# Fitting a minibinder to a Streptomyces carrier domain

How do you grip a surface where oily side chains sit right beside hydroxyls and charges? Covering the oily parts releases water, but each polar group buried along with them needs a new partner. That is the problem posed by this largely helical site on a carrier domain-containing protein from Streptomyces sp. YIM 121038. All structures and binding outcomes here are computed, not measured in an assay.

Target sequence: MQGSATNEKEASTVSAADVEQSALKWLRAELDDQEISGSDNFLDIGGHSLTFSKLNVFLGDSFGISLDMKTTYDGTLAAALLAAQPITTEPTSK

Starting binder, 84 residues: SKEEKKIVALLERIYELLEKENPEEMKKLDKILWKFNYVRQNGAGKEEKEKVAKMFESFIKEHPGLDKEVKEIIKELIKILMNN

Predicted complex (target, then binder):
Amino acid sequence: MQGSATNEKEASTVSAADVEQSALKWLRAELDDQEISGSDNFLDIGGHSLTFSKLNVFLGDSFGISLDMKTTYDGTLAAALLAAQPITTEPTSK
Amino acid sequence: SKEEKKIVALLERIYELLEKENPEEMKKLDKILWKFNYVRQNGAGKEEKEKVAKMFESFIKEHPGLDKEVKEIIKELIKILMNN
Repeated sequence: MQGSATNEKEASTVSAADVEQSALKWLRAELDDQEISGSDNFLDIGGHSLTFSKLNVFLGDSFGISLDMKTTYDGTLAAALLAAQPITTEPTSK
Repeated sequence: SKEEKKIVALLERIYELLEKENPEEMKKLDKILWKFNYVRQNGAGKEEKEKVAKMFESFIKEHPGLDKEVKEIIKELIKILMNN
């Protein structure tokens, strides 16, 4: 039987794996590098301040989170995305 | 947010103007841009924001041949940083 209730209750239920998959897809397109994986480091793939800012806009719009600079600088993309923190919860005030 | 998207557009223009022609300058400016990102996203106080503004101002002074449009963008970033 279809999990109708599950489908109808998808209200922002997003897994860590979904976040990582979306961020990697975004990065691959942005940096034109299909080999980017969760085990890579942000700086090693060519990420810089612009890349970081654009990715955080995407993550904020899509998931309400932002990357922590220290974790992103020092670790893997997967680890940085797991450590990402909720952004300010102000409703769309504009 | 709208402001974040404006900042992204400004940074894109800086990279477009500097990265190929002046990669050493772009790397130095990128360090300041990382601090700009950090202080804005972590709710830093005005003293920390002023430190970043001074880093931008020193960068402009240290690079007298800097593209005019890049200088204007940096001034806009300082305005955004300090105008909260």

The binder meets the target with helices 1 and 2. Every change is made to the binder, and each design is compared with the working design, meaning the best so far.

## 1. Val8 to Asn and Tyr15 to Phe

On helix 1, Val8 rests against the target's Ser53 and Lys54, while Tyr15 covers its His48 and Leu50 and hydrogen-bonds to its Ser49. How does this pair of changes look for binding?

Result: Poor; predicted binding deteriorates. Asn8 keeps valine's neighbours and adds a hydrogen bond to Ser53. Phe15 keeps the ring contacts but loses the bond to Ser49. Either change could be responsible, and the starting binder stays.

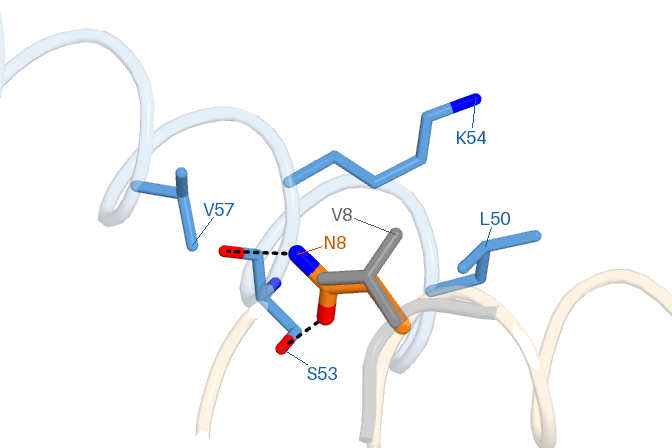
Val8 to Asn, with the old side chain gray, the new one orange, and target residues Leu50, Ser53, Lys54 and Val57 blue. Each close-up shows one of several predicted models, with close polar atoms joined by dashes; the text follows the consensus of the predictions, so the two can differ.

## 2. Asp30 to Asn and Gln41 to Thr

On helix 2, Asp30 hydrogen-bonds to the backbone and side chain of target Ser49. Gln41 only grazes target Phe52, Asn56 and Leu67. Is the altered binder weaker or stronger?

Result: Much weaker, by prediction. No reliable bound arrangement emerges, so there are no contacts to show which change does the damage.

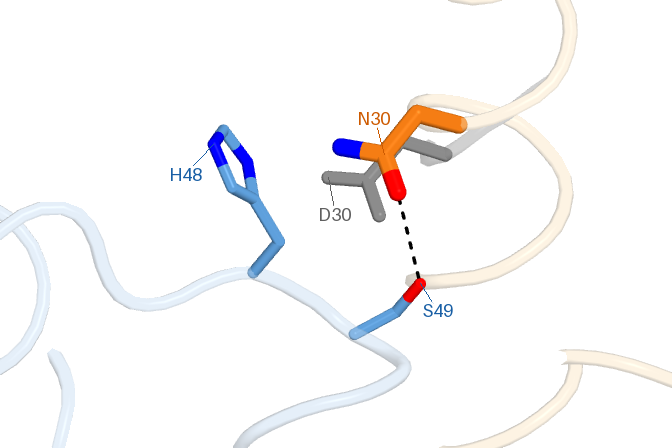
Asp30 to Asn beside target His48 and Ser49.

## 3. Leu33 to Arg

Leu33, on helix 2, just brushes target Ser49. What does arginine here do to recognition of the target?

Result: Predicted recognition suffers badly. The binder cannot be placed with confidence. Perhaps a long, positive side chain is hard to accommodate so near Ser49.

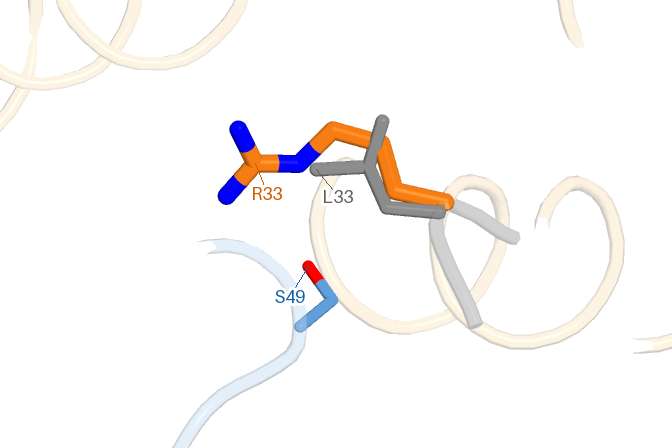
Leu33 to Arg near target Ser49.

## 4. Asp30 to Tyr and Gln41 to Trp

Large aromatics replace Asp30, which bonds to target Ser49, and Gln41, which skims target Phe52, Asn56 and Leu67. Would you keep this design or drop it?

Result: Drop it; computed binding falls sharply. No convincing complex forms. Lost hydrogen bonds or added bulk at either position could explain that.

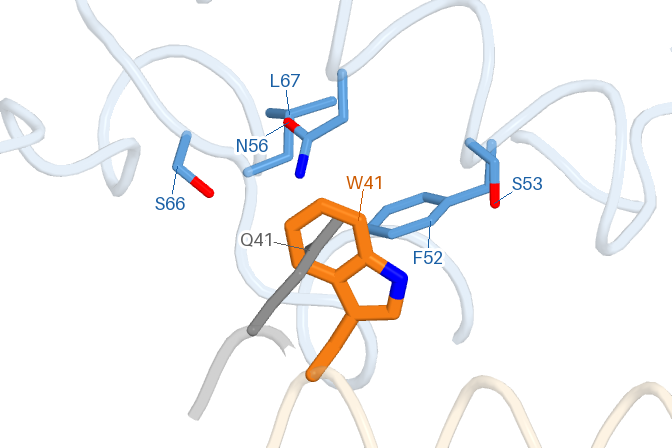
Gln41 to Trp with target Phe52, Ser53, Asn56, Ser66 and Leu67.

## 5. Leu11 to Met and Tyr38 to Ser

Leu11 on helix 1 lies against target Leu50, and Tyr38 on helix 2 against target Met69. Would these changes tighten or loosen the grip?

Result: Tighten it, the prediction says, and this becomes the working design. Met11 reaches target Ser49 and Ser53 as well as Leu50, while Ser38 still touches Met69. The binder's Tyr15 also gains a hydrogen bond to target His48. Flexible methionine may follow the surface better than branched leucine, but neither change can take the credit alone.

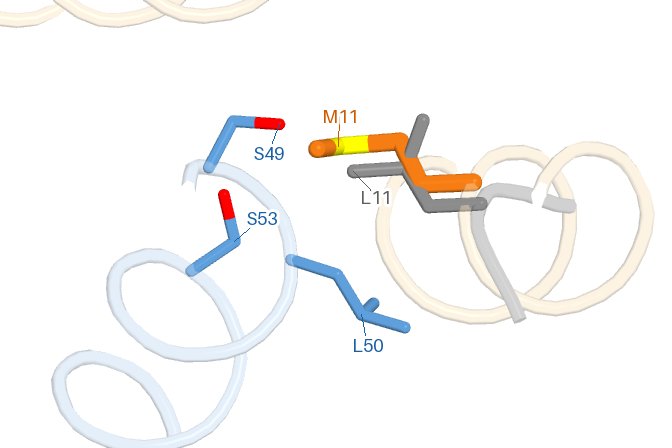
Leu11 to Met with target Ser49, Leu50 and Ser53.

## 6. Asp30 to Gln

Glutamine puts a longer, neutral side chain where Asp30 hydrogen-bonds to target Ser49. In which direction, if any, does binding move?

Result: Steeply downward in the model. Gln30 leans on target His48 and makes no hydrogen bond to Ser49, which is the likely cause.

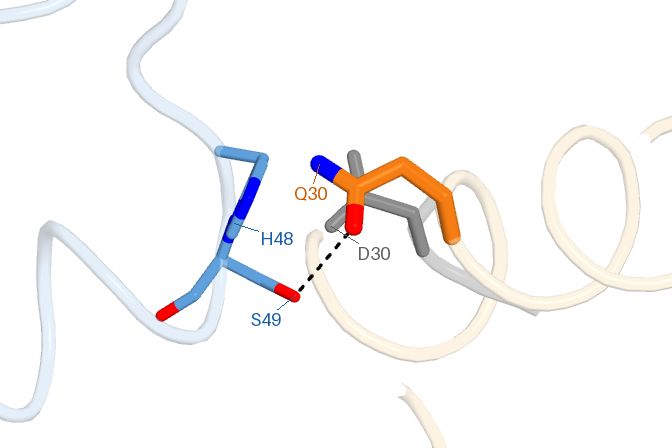
Asp30 to Gln next to target His48 and Ser49.

## 7. Val8 to Glu and Glu12 to His

Val8 contacts target Ser53 and Lys54. A turn along helix 1, Glu12 touches target Leu50 and forms a salt bridge with that same lysine. How does relocating the negative charge look for binding?

Result: Very poor; expected binding drops a long way. The binder finds no dependable position on the target. Losing the salt bridge could matter, as could putting a charge in valine's place.

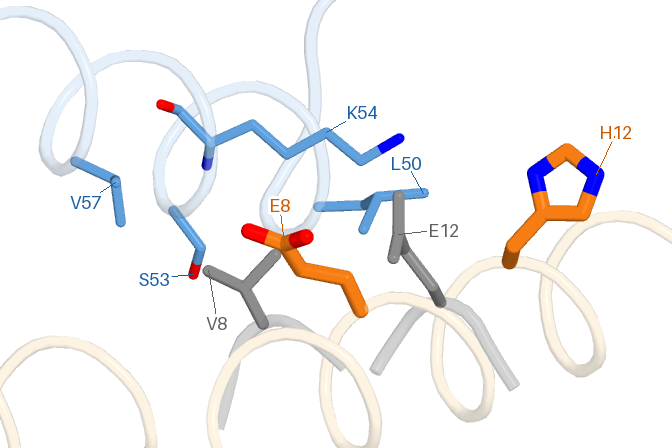
Val8 to Glu and Glu12 to His with target Leu50, Ser53, Lys54 and Val57.

## 8. Tyr15 to Phe

Tyr15 now hydrogen-bonds to target His48 and Ser49 and lies over His48 and Leu50. Weaker or stronger without its hydroxyl?

Result: Stronger, as modelled, so Phe15 joins the working design. The ring keeps its contacts while the hydrogen bonds disappear. Those bonds may not have repaid the cost of pulling the hydroxyl out of water. This also points to Asn8 as the liability in design 1, although the surrounding sequence has since changed.

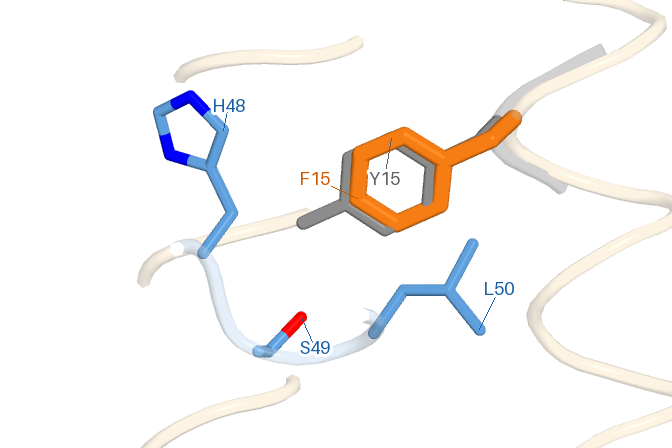
Tyr15 to Phe beside target His48, Ser49 and Leu50.

## 9. Asp30 to Glu and Leu33 to Gln

Both positions face target Ser49, Asp30 through hydrogen bonds and Leu33 through a faint touch. How do a longer acid and a polar neighbour affect recognition?

Result: Recognition is predicted to suffer greatly. Glu30 contacts target His48 and Ser49 and keeps the backbone bond, but loses the bond to the serine's side chain. Gln33 now bonds to that serine. Negative charge at position 30 seems insufficient without the right reach, though Gln33 may share the blame.

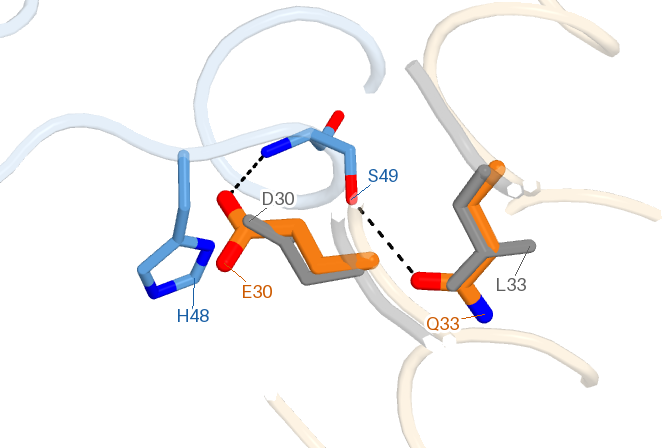
Asp30 to Glu and Leu33 to Gln with target His48 and Ser49.

## 10. Glu12 to Arg

Glu12 rests on target Leu50 and pairs with target Lys54. Is reversing its charge a change to keep or drop?

Result: Drop it; modelled binding is far worse. Arg12 still touches Leu50, but the salt bridge is gone. Attraction to the lysine has probably turned into repulsion.

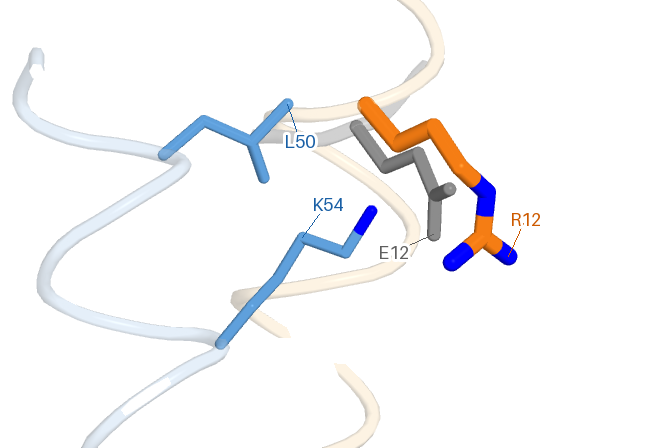
Glu12 to Arg with target Leu50 and Lys54.

## 11. Val8 to Arg

Compact Val8 sits against target Ser53 and Lys54. Would arginine tighten or loosen the hold?

Result: Loosen it considerably, by prediction. Arg8 touches target Ser53 and Val57 and leaves Lys54. The binder's Lys5 loses both Val57 and its salt bridge to target Asp61, and binder Gln41 loses a contact with target Asp68. The long, charged side chain appears to unsettle the interface well beyond its own position.

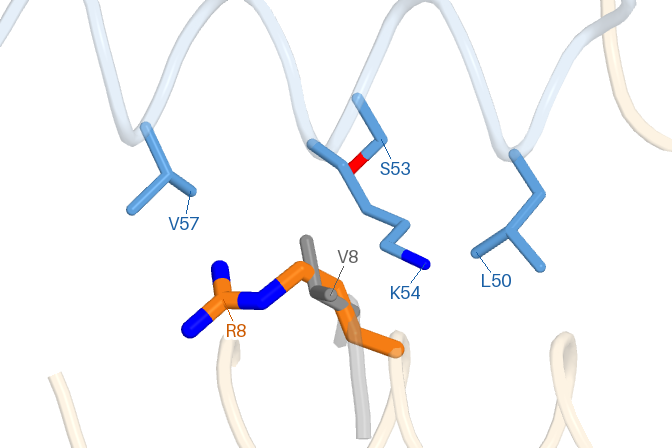
Val8 to Arg among target Leu50, Ser53, Lys54 and Val57.

## 12. Met11 to Glu and Asp30 to Thr

In the working design, Met11 lies against target Ser49 and Leu50, and Asp30 bonds to Ser49. Which way, if at all, does binding shift?

Result: Far downward in the computation. No trustworthy complex is found. A charge beside oily Leu50 and the loss of aspartate's bonds are both plausible causes.

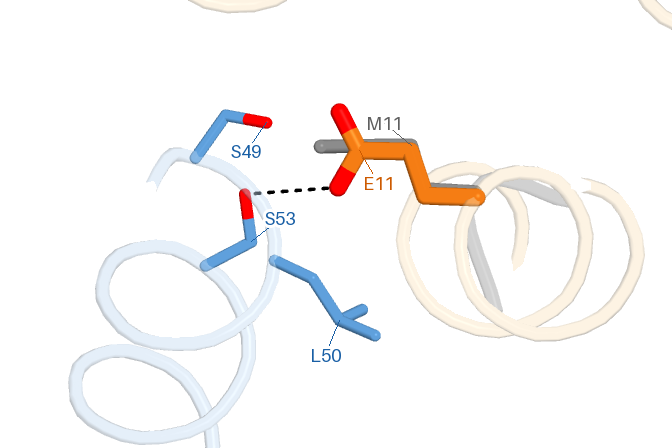
Met11 to Glu near target Ser49, Leu50 and Ser53.

## 13. Lys5 to Glu and Gln41 to Glu

Lys5, on helix 1, touches target Val57 and forms a salt bridge with target Asp61. Gln41 by now hydrogen-bonds to the target backbone at Leu67 and Met69 and contacts Asp68. How do acids at both positions look?

Result: Very poor; predicted binding deteriorates sharply. Glu5 has no lasting contact, and Glu41 merely skims target Phe52 and the stretch from Ser66 to Met69. Repulsion from Asp61 and Asp68 may contribute. Glutamate also cannot donate a hydrogen bond as glutamine can.

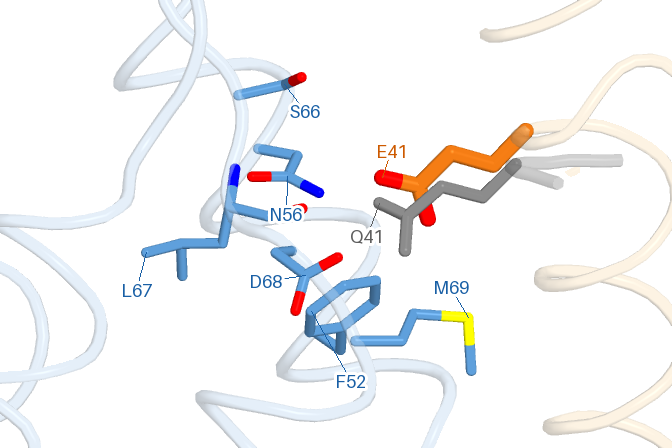
Gln41 to Glu with target residues including Phe52, Leu67, Asp68 and Met69.

## 14. Asp30 to Asn

This time asparagine comes alone, removing the charge from the residue that bonds to target Ser49 while nearly preserving its shape. Weaker or stronger?

Result: Weaker in the model. Asn30 keeps the bonds to the serine's backbone and side chain, though binder Trp34 loses contact with target Leu43. The charge itself may therefore matter. Ser49 lies at the start of a target helix, where exposed backbone NH groups generally welcome a negative partner.

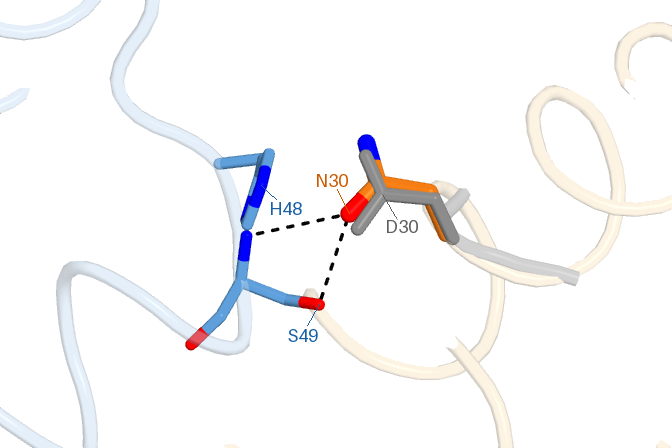
Asp30 to Asn with target His48 and Ser49.

## 15. Leu33 to Phe

Leu33 makes only glancing contact with target Ser49. What does an aromatic ring here mean for recognition?

Result: Predicted recognition is essentially the same, and Leu33 stays. Phe33 hardly reaches Ser49 either, and binder Trp34 loses its contact with target Leu43. Since this bulk is tolerated, arginine's trouble in design 3 may have come from its charge or reach.

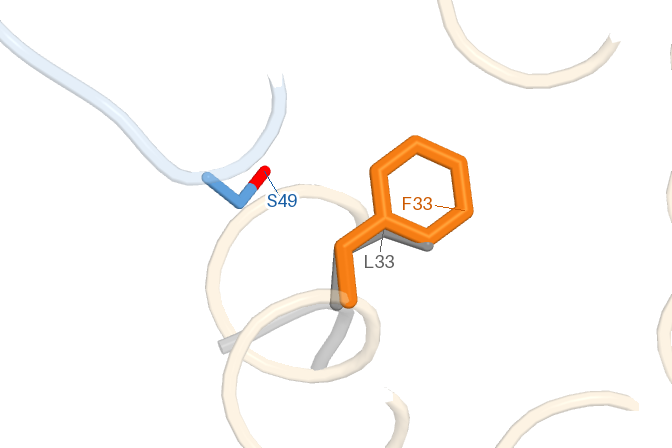
Leu33 to Phe beside target Ser49.

## 16. Glu4 to Asn and Asp30 to Leu

Glu4, early in helix 1, grazes target Val57, while Asp30 hydrogen-bonds to target Ser49. Would you keep or drop this pair?

Result: Drop it; expected binding suffers heavily. Asn4 still only grazes Val57. Leu30 rests on target His48 and bonds to Ser49 only through its own backbone. Binder Trp34 gains a backbone bond to Ser49 but leaves target Phe52, and binder Asn37 picks up target Met69. Losing aspartate is the likelier cause, though it is not isolated here.

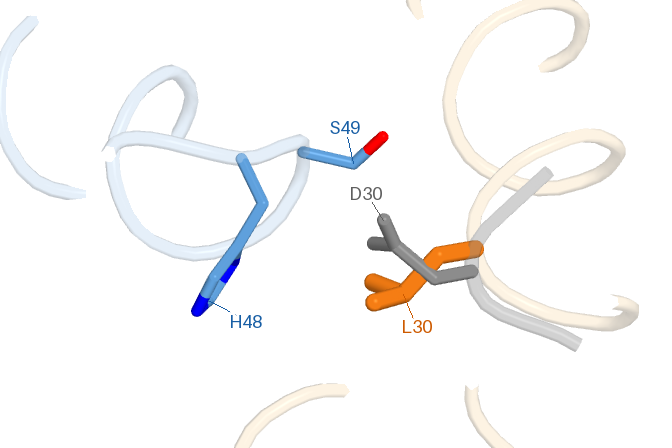
Asp30 to Leu near target His48 and Ser49.

## 17. Asn37 to Leu

Asn37, on helix 2, hydrogen-bonds to target Ser53 and the backbone of target Ser49. Would a nonpolar residue of similar size tighten or loosen the grip?

Result: Tighten it, as computed, and Leu37 enters the working design. It sits against Ser49 without those hydrogen bonds. As at position 15, a nonpolar contact may be worth more than bonds made by a group that must first shed water.

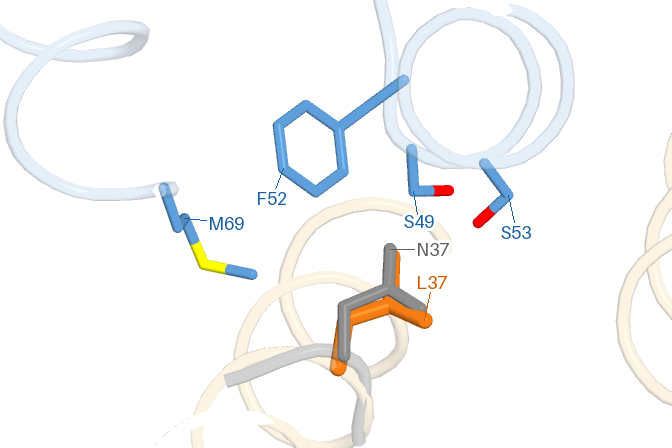
Asn37 to Leu with target Ser49, Phe52, Ser53 and Met69.

## 18. Glu3 to Ile and Leu17 to Ile

Neither of these helix 1 residues has a persistent contact with the target. Does binding move up, down or not at all?

Result: Upward; predicted binding improves, and both changes are carried forward. Neither isoleucine settles against the target, so contacts do not explain the gain. An effect on the binder's own fold is possible.

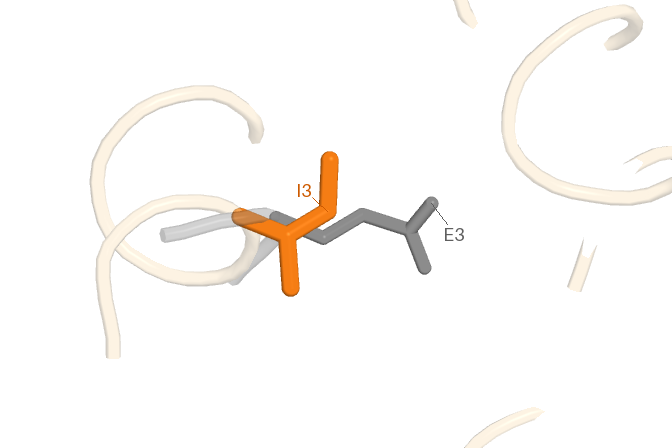
Glu3 to Ile, with no target residue near enough to show.

## 19. Gln41 to His

Gln41 bonds to the target backbone at Leu67 and Met69 and lies against Asp68. How does histidine look for binding?

Result: Poor; modelled binding declines, and Gln41 stays. His41 keeps no stable contact with the target. Its rigid ring probably cannot meet the backbone as glutamine's flexible amide does.

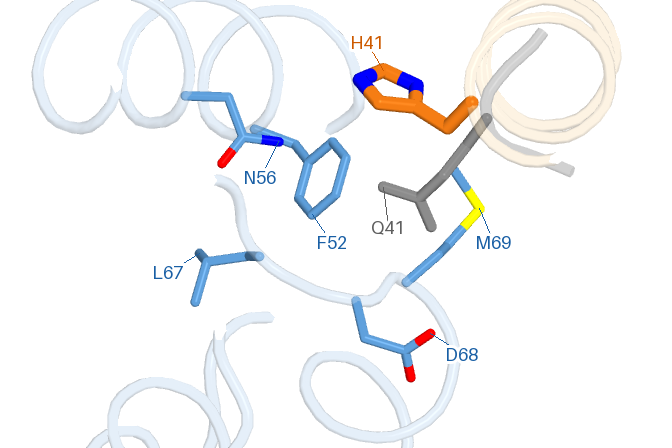
Gln41 to His with target Phe52, Asn56, Leu67, Asp68 and Met69.

## What this target wants from a binder

The best overall is design 18, which carries Glu3 to Ile, Leu11 to Met, Tyr15 to Phe, Leu17 to Ile, Asn37 to Leu and Tyr38 to Ser. It is predicted to bind far better than the start, with a confidently modelled interface.

Final sequence: SKIEKKIVALMERIFEILEKENPEEMKKLDKILWKFLSVRQNGAGKEEKEKVAKMFESFIKEHPGLDKEVKEIIKELIKILMNN

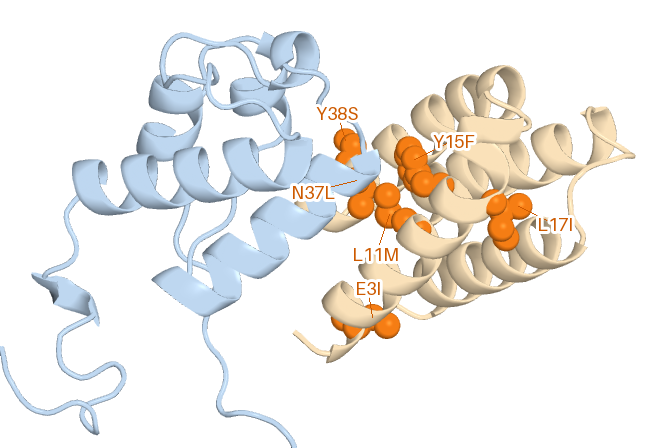
The whole final complex, with the target pale blue, the binder pale orange and side chains that differ from the start as orange spheres.

The predictions favor a precise polar anchor surrounded by nonpolar contacts. The anchor is the binder's Asp30, short and negative, bonded to target Ser49. Every design that replaces it fares worse, even with asparagine as the only change.

Around it, they favor the binder's Phe15 over target His48 and Leu50, Leu37 against target Ser49, and compact Val8 against target Ser53 and Lys54. Binder Met11, on target Ser49 and Leu50, and Ser38, on target Met69, are supported only as a pair. Binder Trp34 spans target Phe42, His48, Ser49, Phe52, Met69 and Tyr73, so a large aromatic looks useful there, although no design varies it.

Farther out, the predictions favor matched polar partners: positive Lys5 for target Asp61, negative Glu12 for target Lys54, and the amide of Gln41 for the target backbone at Leu67 and Met69. They argue against arginine at binder positions 8, 12 or 33, histidine at 41, and acids at 5 and 41 together. They also discourage preserving every hydrogen bond on principle, since positions 15 and 37 both do better in the model without theirs.